Redesigning a minibinder against a Burkholderiaceae DUF190 domain-containing protein

Target sequence: MERGYQVTFYTQHDRRHGNKLLAEWLMDTLREMGIAGSTMMVCTEGLGHDHELHRYHFRSPHDQPVEVCMVVSEADCERVFRRLDDEEGLALFYARTPVEFGNAGGSQA

Starting binder sequence: SEEFLREVRELIALMKKLKENGSLSKKEKKRIKELMGNVFQGFPPESREIMFVAARIYQSINDPNPDMEDLKEYLEYAIGYLEKYLRSQ

The two are predicted to dock like this:
Amino acid sequence: MERGYQVTFYTQHDRRHGNKLLAEWLMDTLREMGIAGSTMMVCTEGLGHDHELHRYHFRSPHDQPVEVCMVVSEADCERVFRRLDDEEGLALFYARTPVEFGNAGGSQA
Amino acid sequence: SEEFLREVRELIALMKKLKENGSLSKKEKKRIKELMGNVFQGFPPESREIMFVAARIYQSINDPNPDMEDLKEYLEYAIGYLEKYLRSQ
């Protein structure tokens, strides 16, 4: 069992960073850094209770919400944010929650 | 906590100023970003829409040429959300 953080990055589907979609760039960057356990979720109206997002969605289709989530050790969290701080113009909003994490079902000493 | 509630009220004030004036000073931009980090990490994020609205505001604050009509609508939503939170305390 390991201590670390669950980090969720909040952005939008059509947001770009350079020549890539931002969420794709972020997933590629995390992969290149060896960060396992990252997940991208495209959030639409499918959550079933967010009529306020419907309002923003209708104003601009490029505003569709996207989450990128990672569960990382404290050290990897520092590495990731140091790497992101090097990217000018990124303006990437996030939430970070302390967690304990590990692998279930395989540990027999 | 009392400090968290004070930060929520300060964040609301800066959001209202941004909505009304269309801009903030360099000091105020630094402060509003700090407060957004503190406040939104302090909420249990049961509703994901407020986090996406916060992200849009944060992005617009860092954008040299934001869509002001959209920003004002995001600010109105966020202000209402935070004021409702304060009334429940």

The site on this DUF190 protein spanned strands carrying target Tyr10, Gln12, Pro65 and Glu67, with target Arg15, Asp63 and Phe93 in loops and target Tyr56 in a helix. The 89-residue binder met it mainly through helix 3, with further contacts from helices 2 and 4. All structures and outcomes here were computed, and none was measured. Each variant was compared with the parent sequence, the best design up to that point. Residues belong to the binder unless marked as the target's.

1. The swaps R48H, V53A, A54R and E73D came out far behind in the prediction. No reliable binding mode emerged. In the parent sequence, Arg48 formed a salt bridge with target Glu67, and Ala54 lay against target Phe93. Losing the charge pair or crowding the ring with arginine could explain the result.

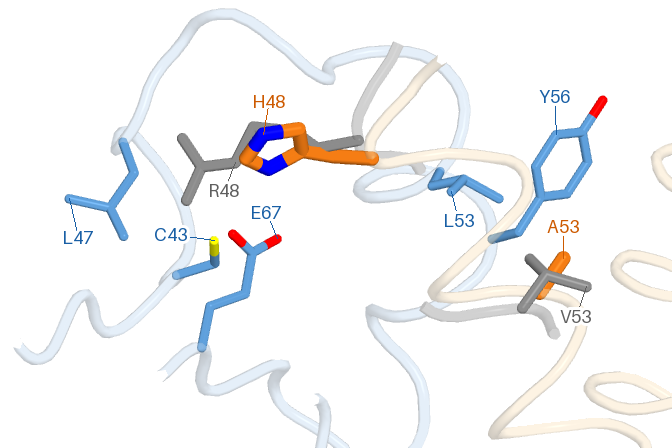
R48H and V53A near target Leu53, Tyr56 and Glu67, with old side chains gray, new ones orange and target residues blue. Throughout, dashed lines are the polar contacts of just the one model drawn; some don't hold up in repeat predictions, and the text doesn't count them.

2. Together, Q41W, M51W, R56W and Q59L were disfavored by the calculation. Trp41 hydrogen-bonded to the backbone of target Tyr94, Trp51 reached target Ala95, and Leu59 reached target Thr11 and Ala91. However, replacing Arg56 removed its salt bridge to target Asp63 and its hydrogen bond to target Gln12, while Phe52 and Tyr58 lost some packing. The added bulk may have disturbed the fit of helix 3.

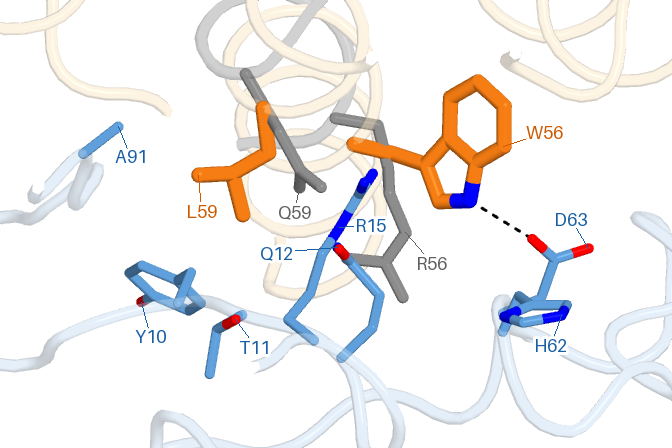
R56W and Q59L beside target Gln12, Arg15 and Asp63.

3. The variant carrying R48E, F52M, A55G and D70L fell behind in the prediction. Glu48 put a negative charge beside target Glu67, where arginine had offered attraction. Met52 covered less of the strands than phenylalanine, and Gly55 lacked the methyl group that had rested on target Tyr10 and Phe93. Repulsion and thinner packing probably both contributed.

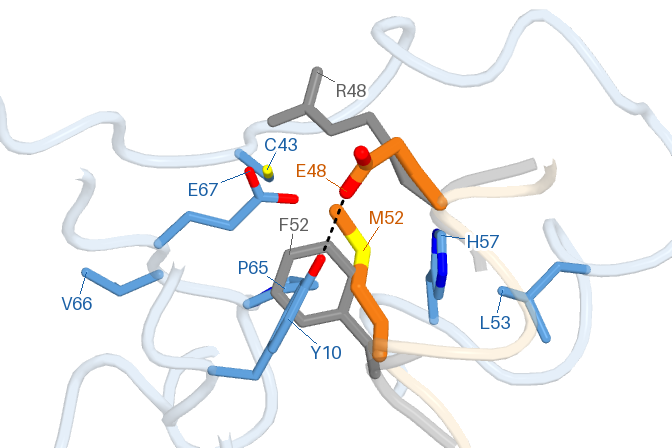
F52M and R48E with target Tyr10, Pro65 and Glu67.

4. N62V left the prediction essentially unchanged and was not kept. Asn62 had rested against target Ala91, which valine only grazed, suggesting that this contact mattered little.

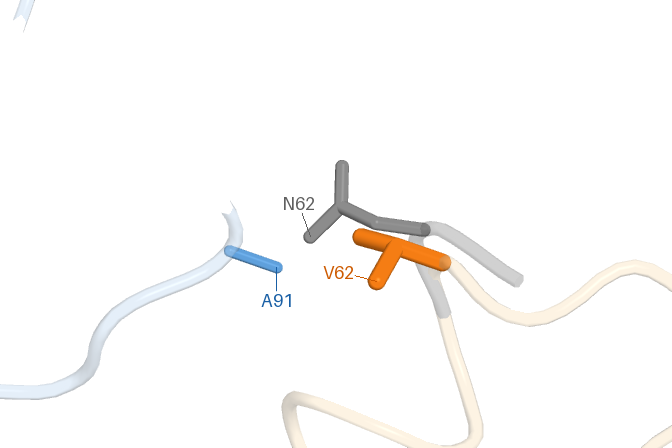
N62V next to target Ala91.

5. Y77R came out level with the parent sequence, which was retained. Tyr77 on helix 4 had leaned on target Tyr56, whereas arginine merely brushed target His57. Either the aromatic contact was dispensable, or new contacts, including Asp70 against target Arg59, offset its loss.

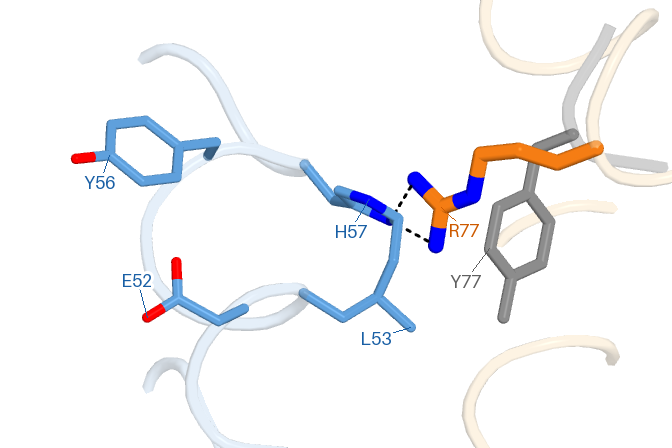
Y77R near target Tyr56 and His57.

6. The calculation disfavored the single swap M51V. Met51 had stretched from helix 3 to target Tyr10 and Phe93, and with valine the binder could not be placed reliably. A short, branched side chain probably could not follow these rings as flexible methionine did.

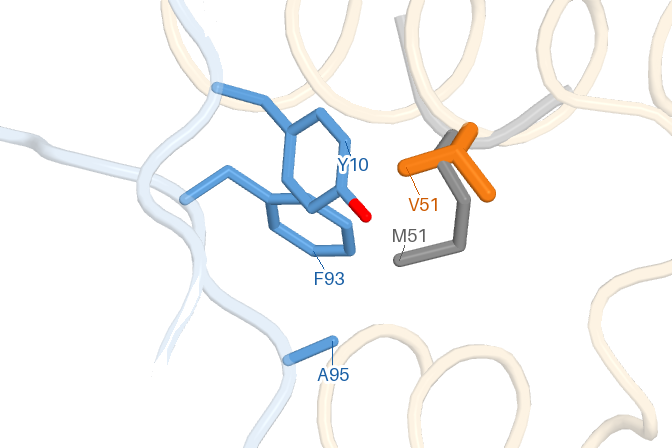
M51V with target Tyr10, Phe93 and Ala95.

7. Combining E49L, F52A, Y74L and Y77T made no clear difference to the prediction, so the parent sequence stayed. Ala52 gave up much of phenylalanine's contact with the strands. Meanwhile, Leu49 removed a negative charge near target Asp50 and lay against target Leu53 and Phe58, and Leu74 met target Tyr56. These gains may have compensated for the missing ring.

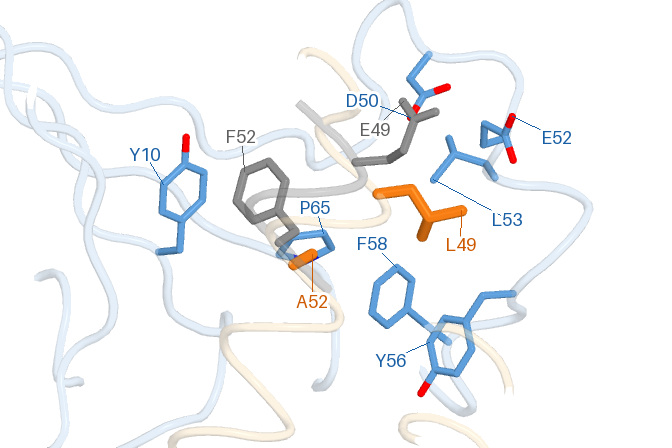
E49L and F52A among target Asp50, Leu53, Phe58 and Pro65.

8. M51Y, F52L and A55T were strongly disfavored by the calculation. All three original residues had touched target Tyr10, and no dependable complex was obtained after the swaps. Reshaping so much of one patch probably spoiled its fit, although no single swap could be blamed.

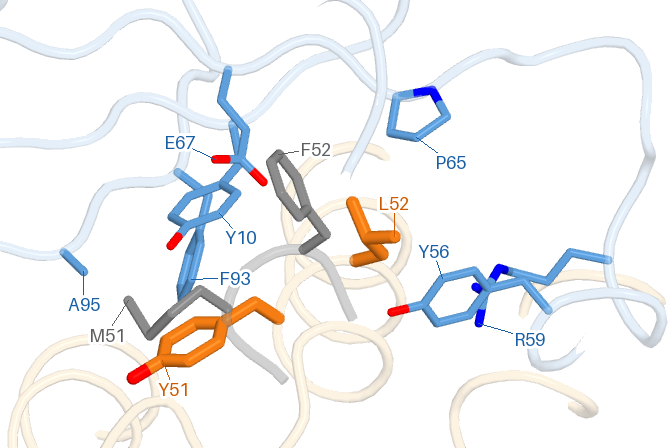
F52L and M51Y near target Tyr10, Pro65 and Phe93.

9. Q41N came out ahead in the prediction and entered the parent sequence. Gln41 on helix 2 had only skimmed the nearby strand. Asparagine, shorter by one methylene group, hydrogen-bonded to the backbone of target Tyr94 and Arg96 and rested on target Ala95. The shorter reach apparently placed the same amide group where the backbone could pair with it.

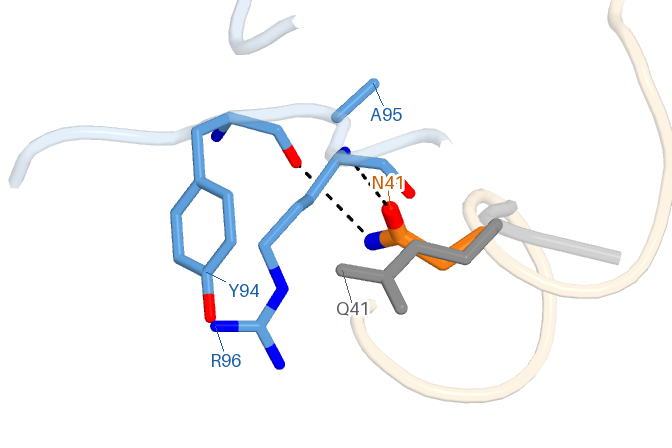
Q41N alongside target Tyr94, Ala95 and Arg96.

10. The set P44A, Q59E, D70L and Y74D was favored by the calculation and carried forward. Glu59 hydrogen-bonded to target Thr11 in place of target Gln12 and stayed against target Arg15, whose positive charge may have suited it. Leu70 gained contact with target Arg59, while Ala44 and Asp74 had little or none with the target. Asn41 lost its bond to target Tyr94, and the source of the net gain remained unresolved.

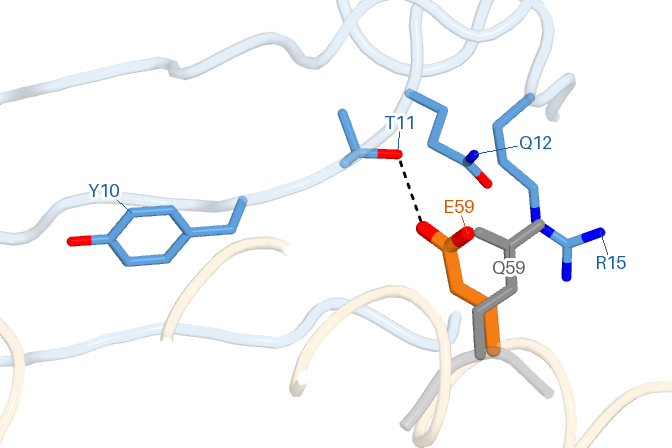
Q59E with target Thr11, Gln12 and Arg15.

11. With N41E, A44L, A54W and L70Q, the design came out far behind in the prediction. Its position on the target became uncertain. Glu41 removed the amide that had bonded to the backbone of target Arg96, and Trp54 put a large ring where alanine had met target Phe93. Either could have hurt, as could the other swaps.

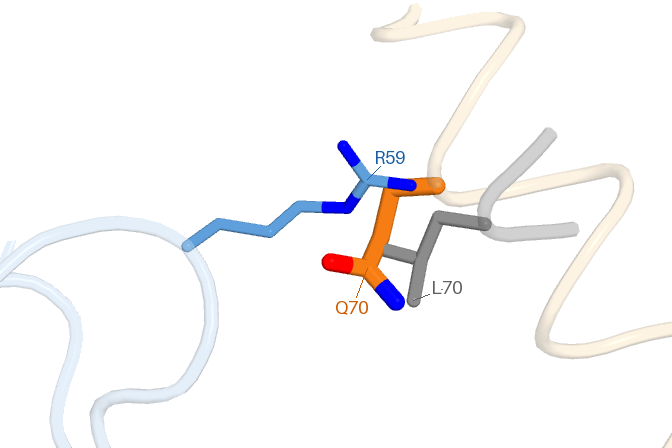
L70Q beside target Arg59.

12. G37I, E59T and Y77W moved the design ahead in the prediction, giving a new parent sequence. Gly37 had scarcely reached target Phe93, but isoleucine extended from helix 2 to cover target Phe93 and Tyr94. Thr59 hydrogen-bonded to target Gln12 and Arg15. Since Trp77 made no lasting contact, the added hydrophobic cover and polar pairing were the likelier causes.

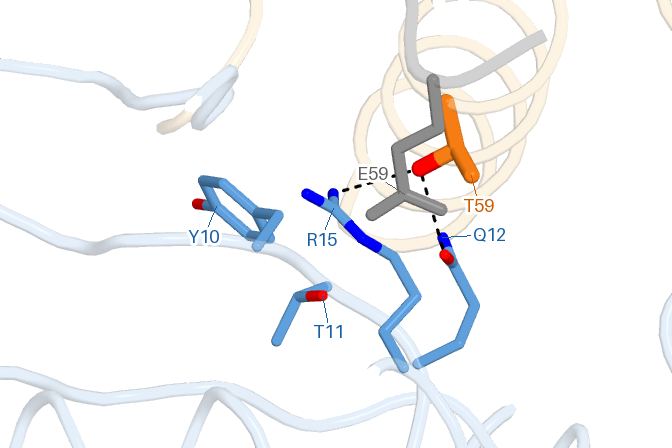
E59T near target Thr11, Gln12 and Arg15.

13. L70F was neither favored nor disfavored, and Leu70 was retained. Phenylalanine sat more firmly against target Arg59, but binder Arg56 also came near that positive side chain. Repulsion may have cancelled any benefit from packing.

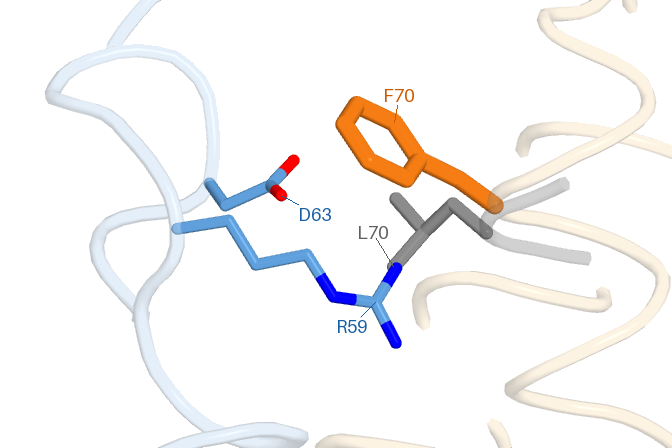
L70F with target Arg59 and Asp63.

14. The swaps I37G, Y58F, T59E and W77Y came out behind in the prediction. Phe58 preserved tyrosine's contacts with target Ala91, Leu92 and Phe93. The other swaps undid variant 12, removing the isoleucine packing and threonine hydrogen bonds. This again pointed to positions 37 and 59 without separating them.

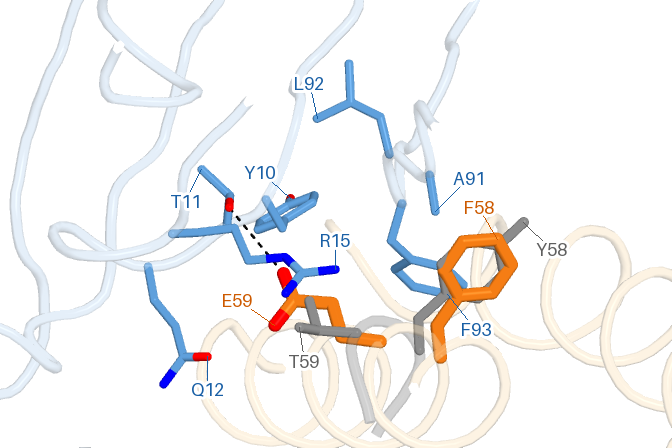
Y58F and T59E among target Gln12, Arg15, Ala91 and Phe93.

15. A54W alone was heavily disfavored by the calculation. Alanine had fitted against target Phe93, whereas tryptophan yielded no trustworthy arrangement of the two proteins. There was probably room for only a small side chain, which could also account for variants 1 and 11.

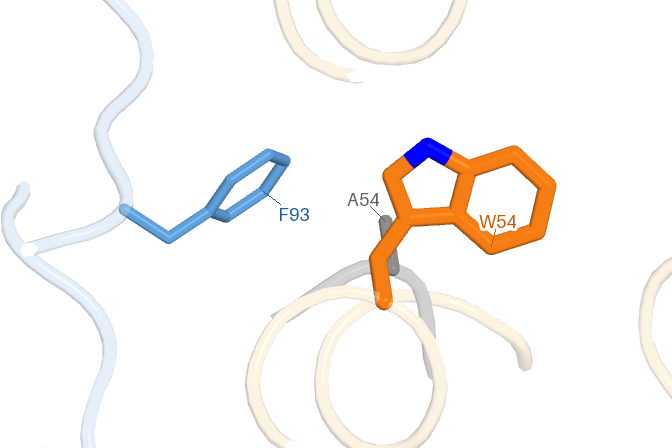
A54W next to target Phe93.

16. A55S finished about even in the prediction and was not adopted. Serine kept the contacts with target Tyr10 and Phe93 and added hydrogen bonds to target Gln12 and the backbone of target Tyr10. Burying a hydroxyl costs its interactions with water, and the new bonds may only have repaid that cost.

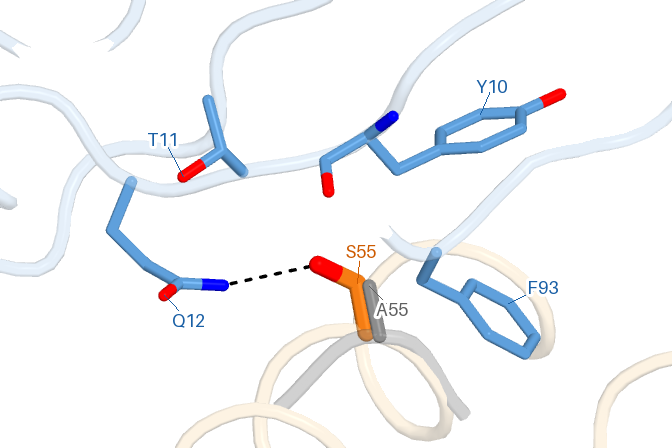
A55S with target Tyr10, Gln12 and Phe93.

17. The variant with V53I, R56K, Y58F and D67A roughly matched the parent sequence in the prediction and did not replace it. Ile53 still touched target Tyr56, Phe58 kept tyrosine's partners, and position 67 stayed out of contact. Arg56 had by now settled against target Phe58, whereas lysine met target Gln12 and formed a salt bridge with target Asp63. The conservative interface swaps seemed to offer equivalent contacts.

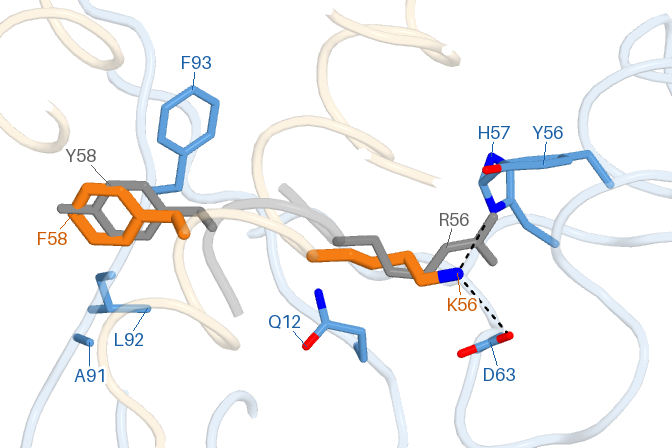
R56K and Y58F near target Gln12, Asp63, Ala91 and Phe93.

18. F52L, A54L, Y58W and T59L put the design far behind in the prediction. No convincing binding geometry remained. Leu54 plausibly crowded target Phe93, in keeping with the other enlargements there, and Leu59 could not supply threonine's hydrogen bonds. The effects of changing the two aromatic residues could not be separated from these.

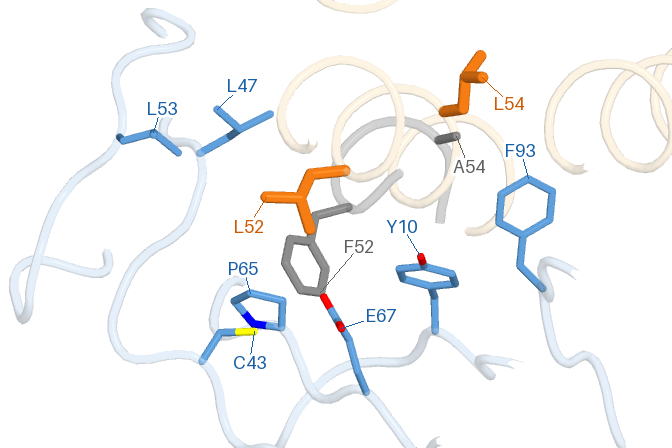
F52L and A54L with target Tyr10, Pro65 and Phe93.

19. The combination of F40Y, A44V and M51E was strongly disfavored by the calculation. Tyr40 still lay against target Phe93, and Val44 made no persistent contact. Glu51 lost methionine's contact with target Phe93 and brought a negative charge near target Glu67. Placing a carboxylate in this aromatic patch was the most plausible cause.

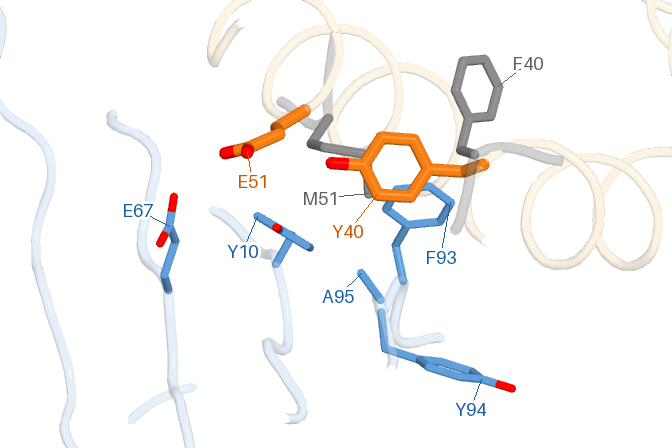
M51E and F40Y beside target Tyr10, Glu67 and Phe93.

The best design overall was variant 12, which came out far ahead of the start in the prediction and had a confidently modelled interface. Relative to the start, it carried G37I, Q41N, P44A, Q59T, D70L, Y74D and Y77W.

Final binder sequence: SEEFLREVRELIALMKKLKENGSLSKKEKKRIKELMINVFNGFAPESREIMFVAARIYTSINDPNPDMELLKEDLEWAIGYLEKYLRSQ

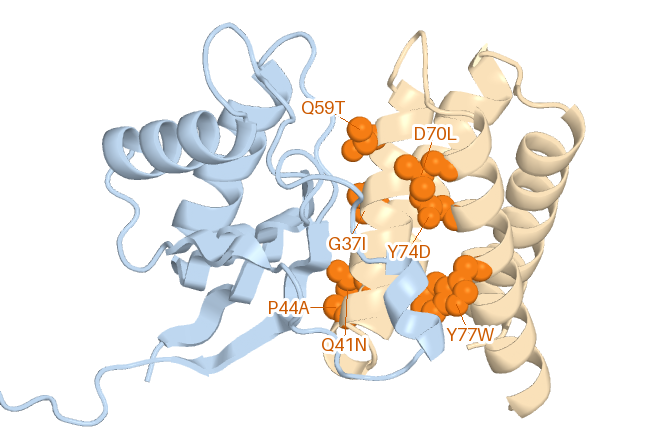
The final complex, with the target pale blue, the binder pale orange and side chains that differ from the start as orange spheres.

The predictions favored a close hydrophobic fit around target Tyr10 and Phe93, built from flexible Met51, small Ala54, alanine or serine at 55, and aromatic rings at 40 and 58. Phe52 covered the neighboring strands, although alanine was tolerated there alongside other swaps. Around this core, the calculation favored Asn41 for pairing with the target backbone and, as part of one variant, hydrophobic Ile37 with hydrogen-bonding Thr59. Arg48 supplied a positive charge opposite target Glu67, while single swaps on helix 4 made little difference.

The clearest things to avoid were bulk at 54 and valine in place of Met51. The combined swaps also argued against other replacements of that methionine and against acidic residues at 48 or 51, close to target Glu67.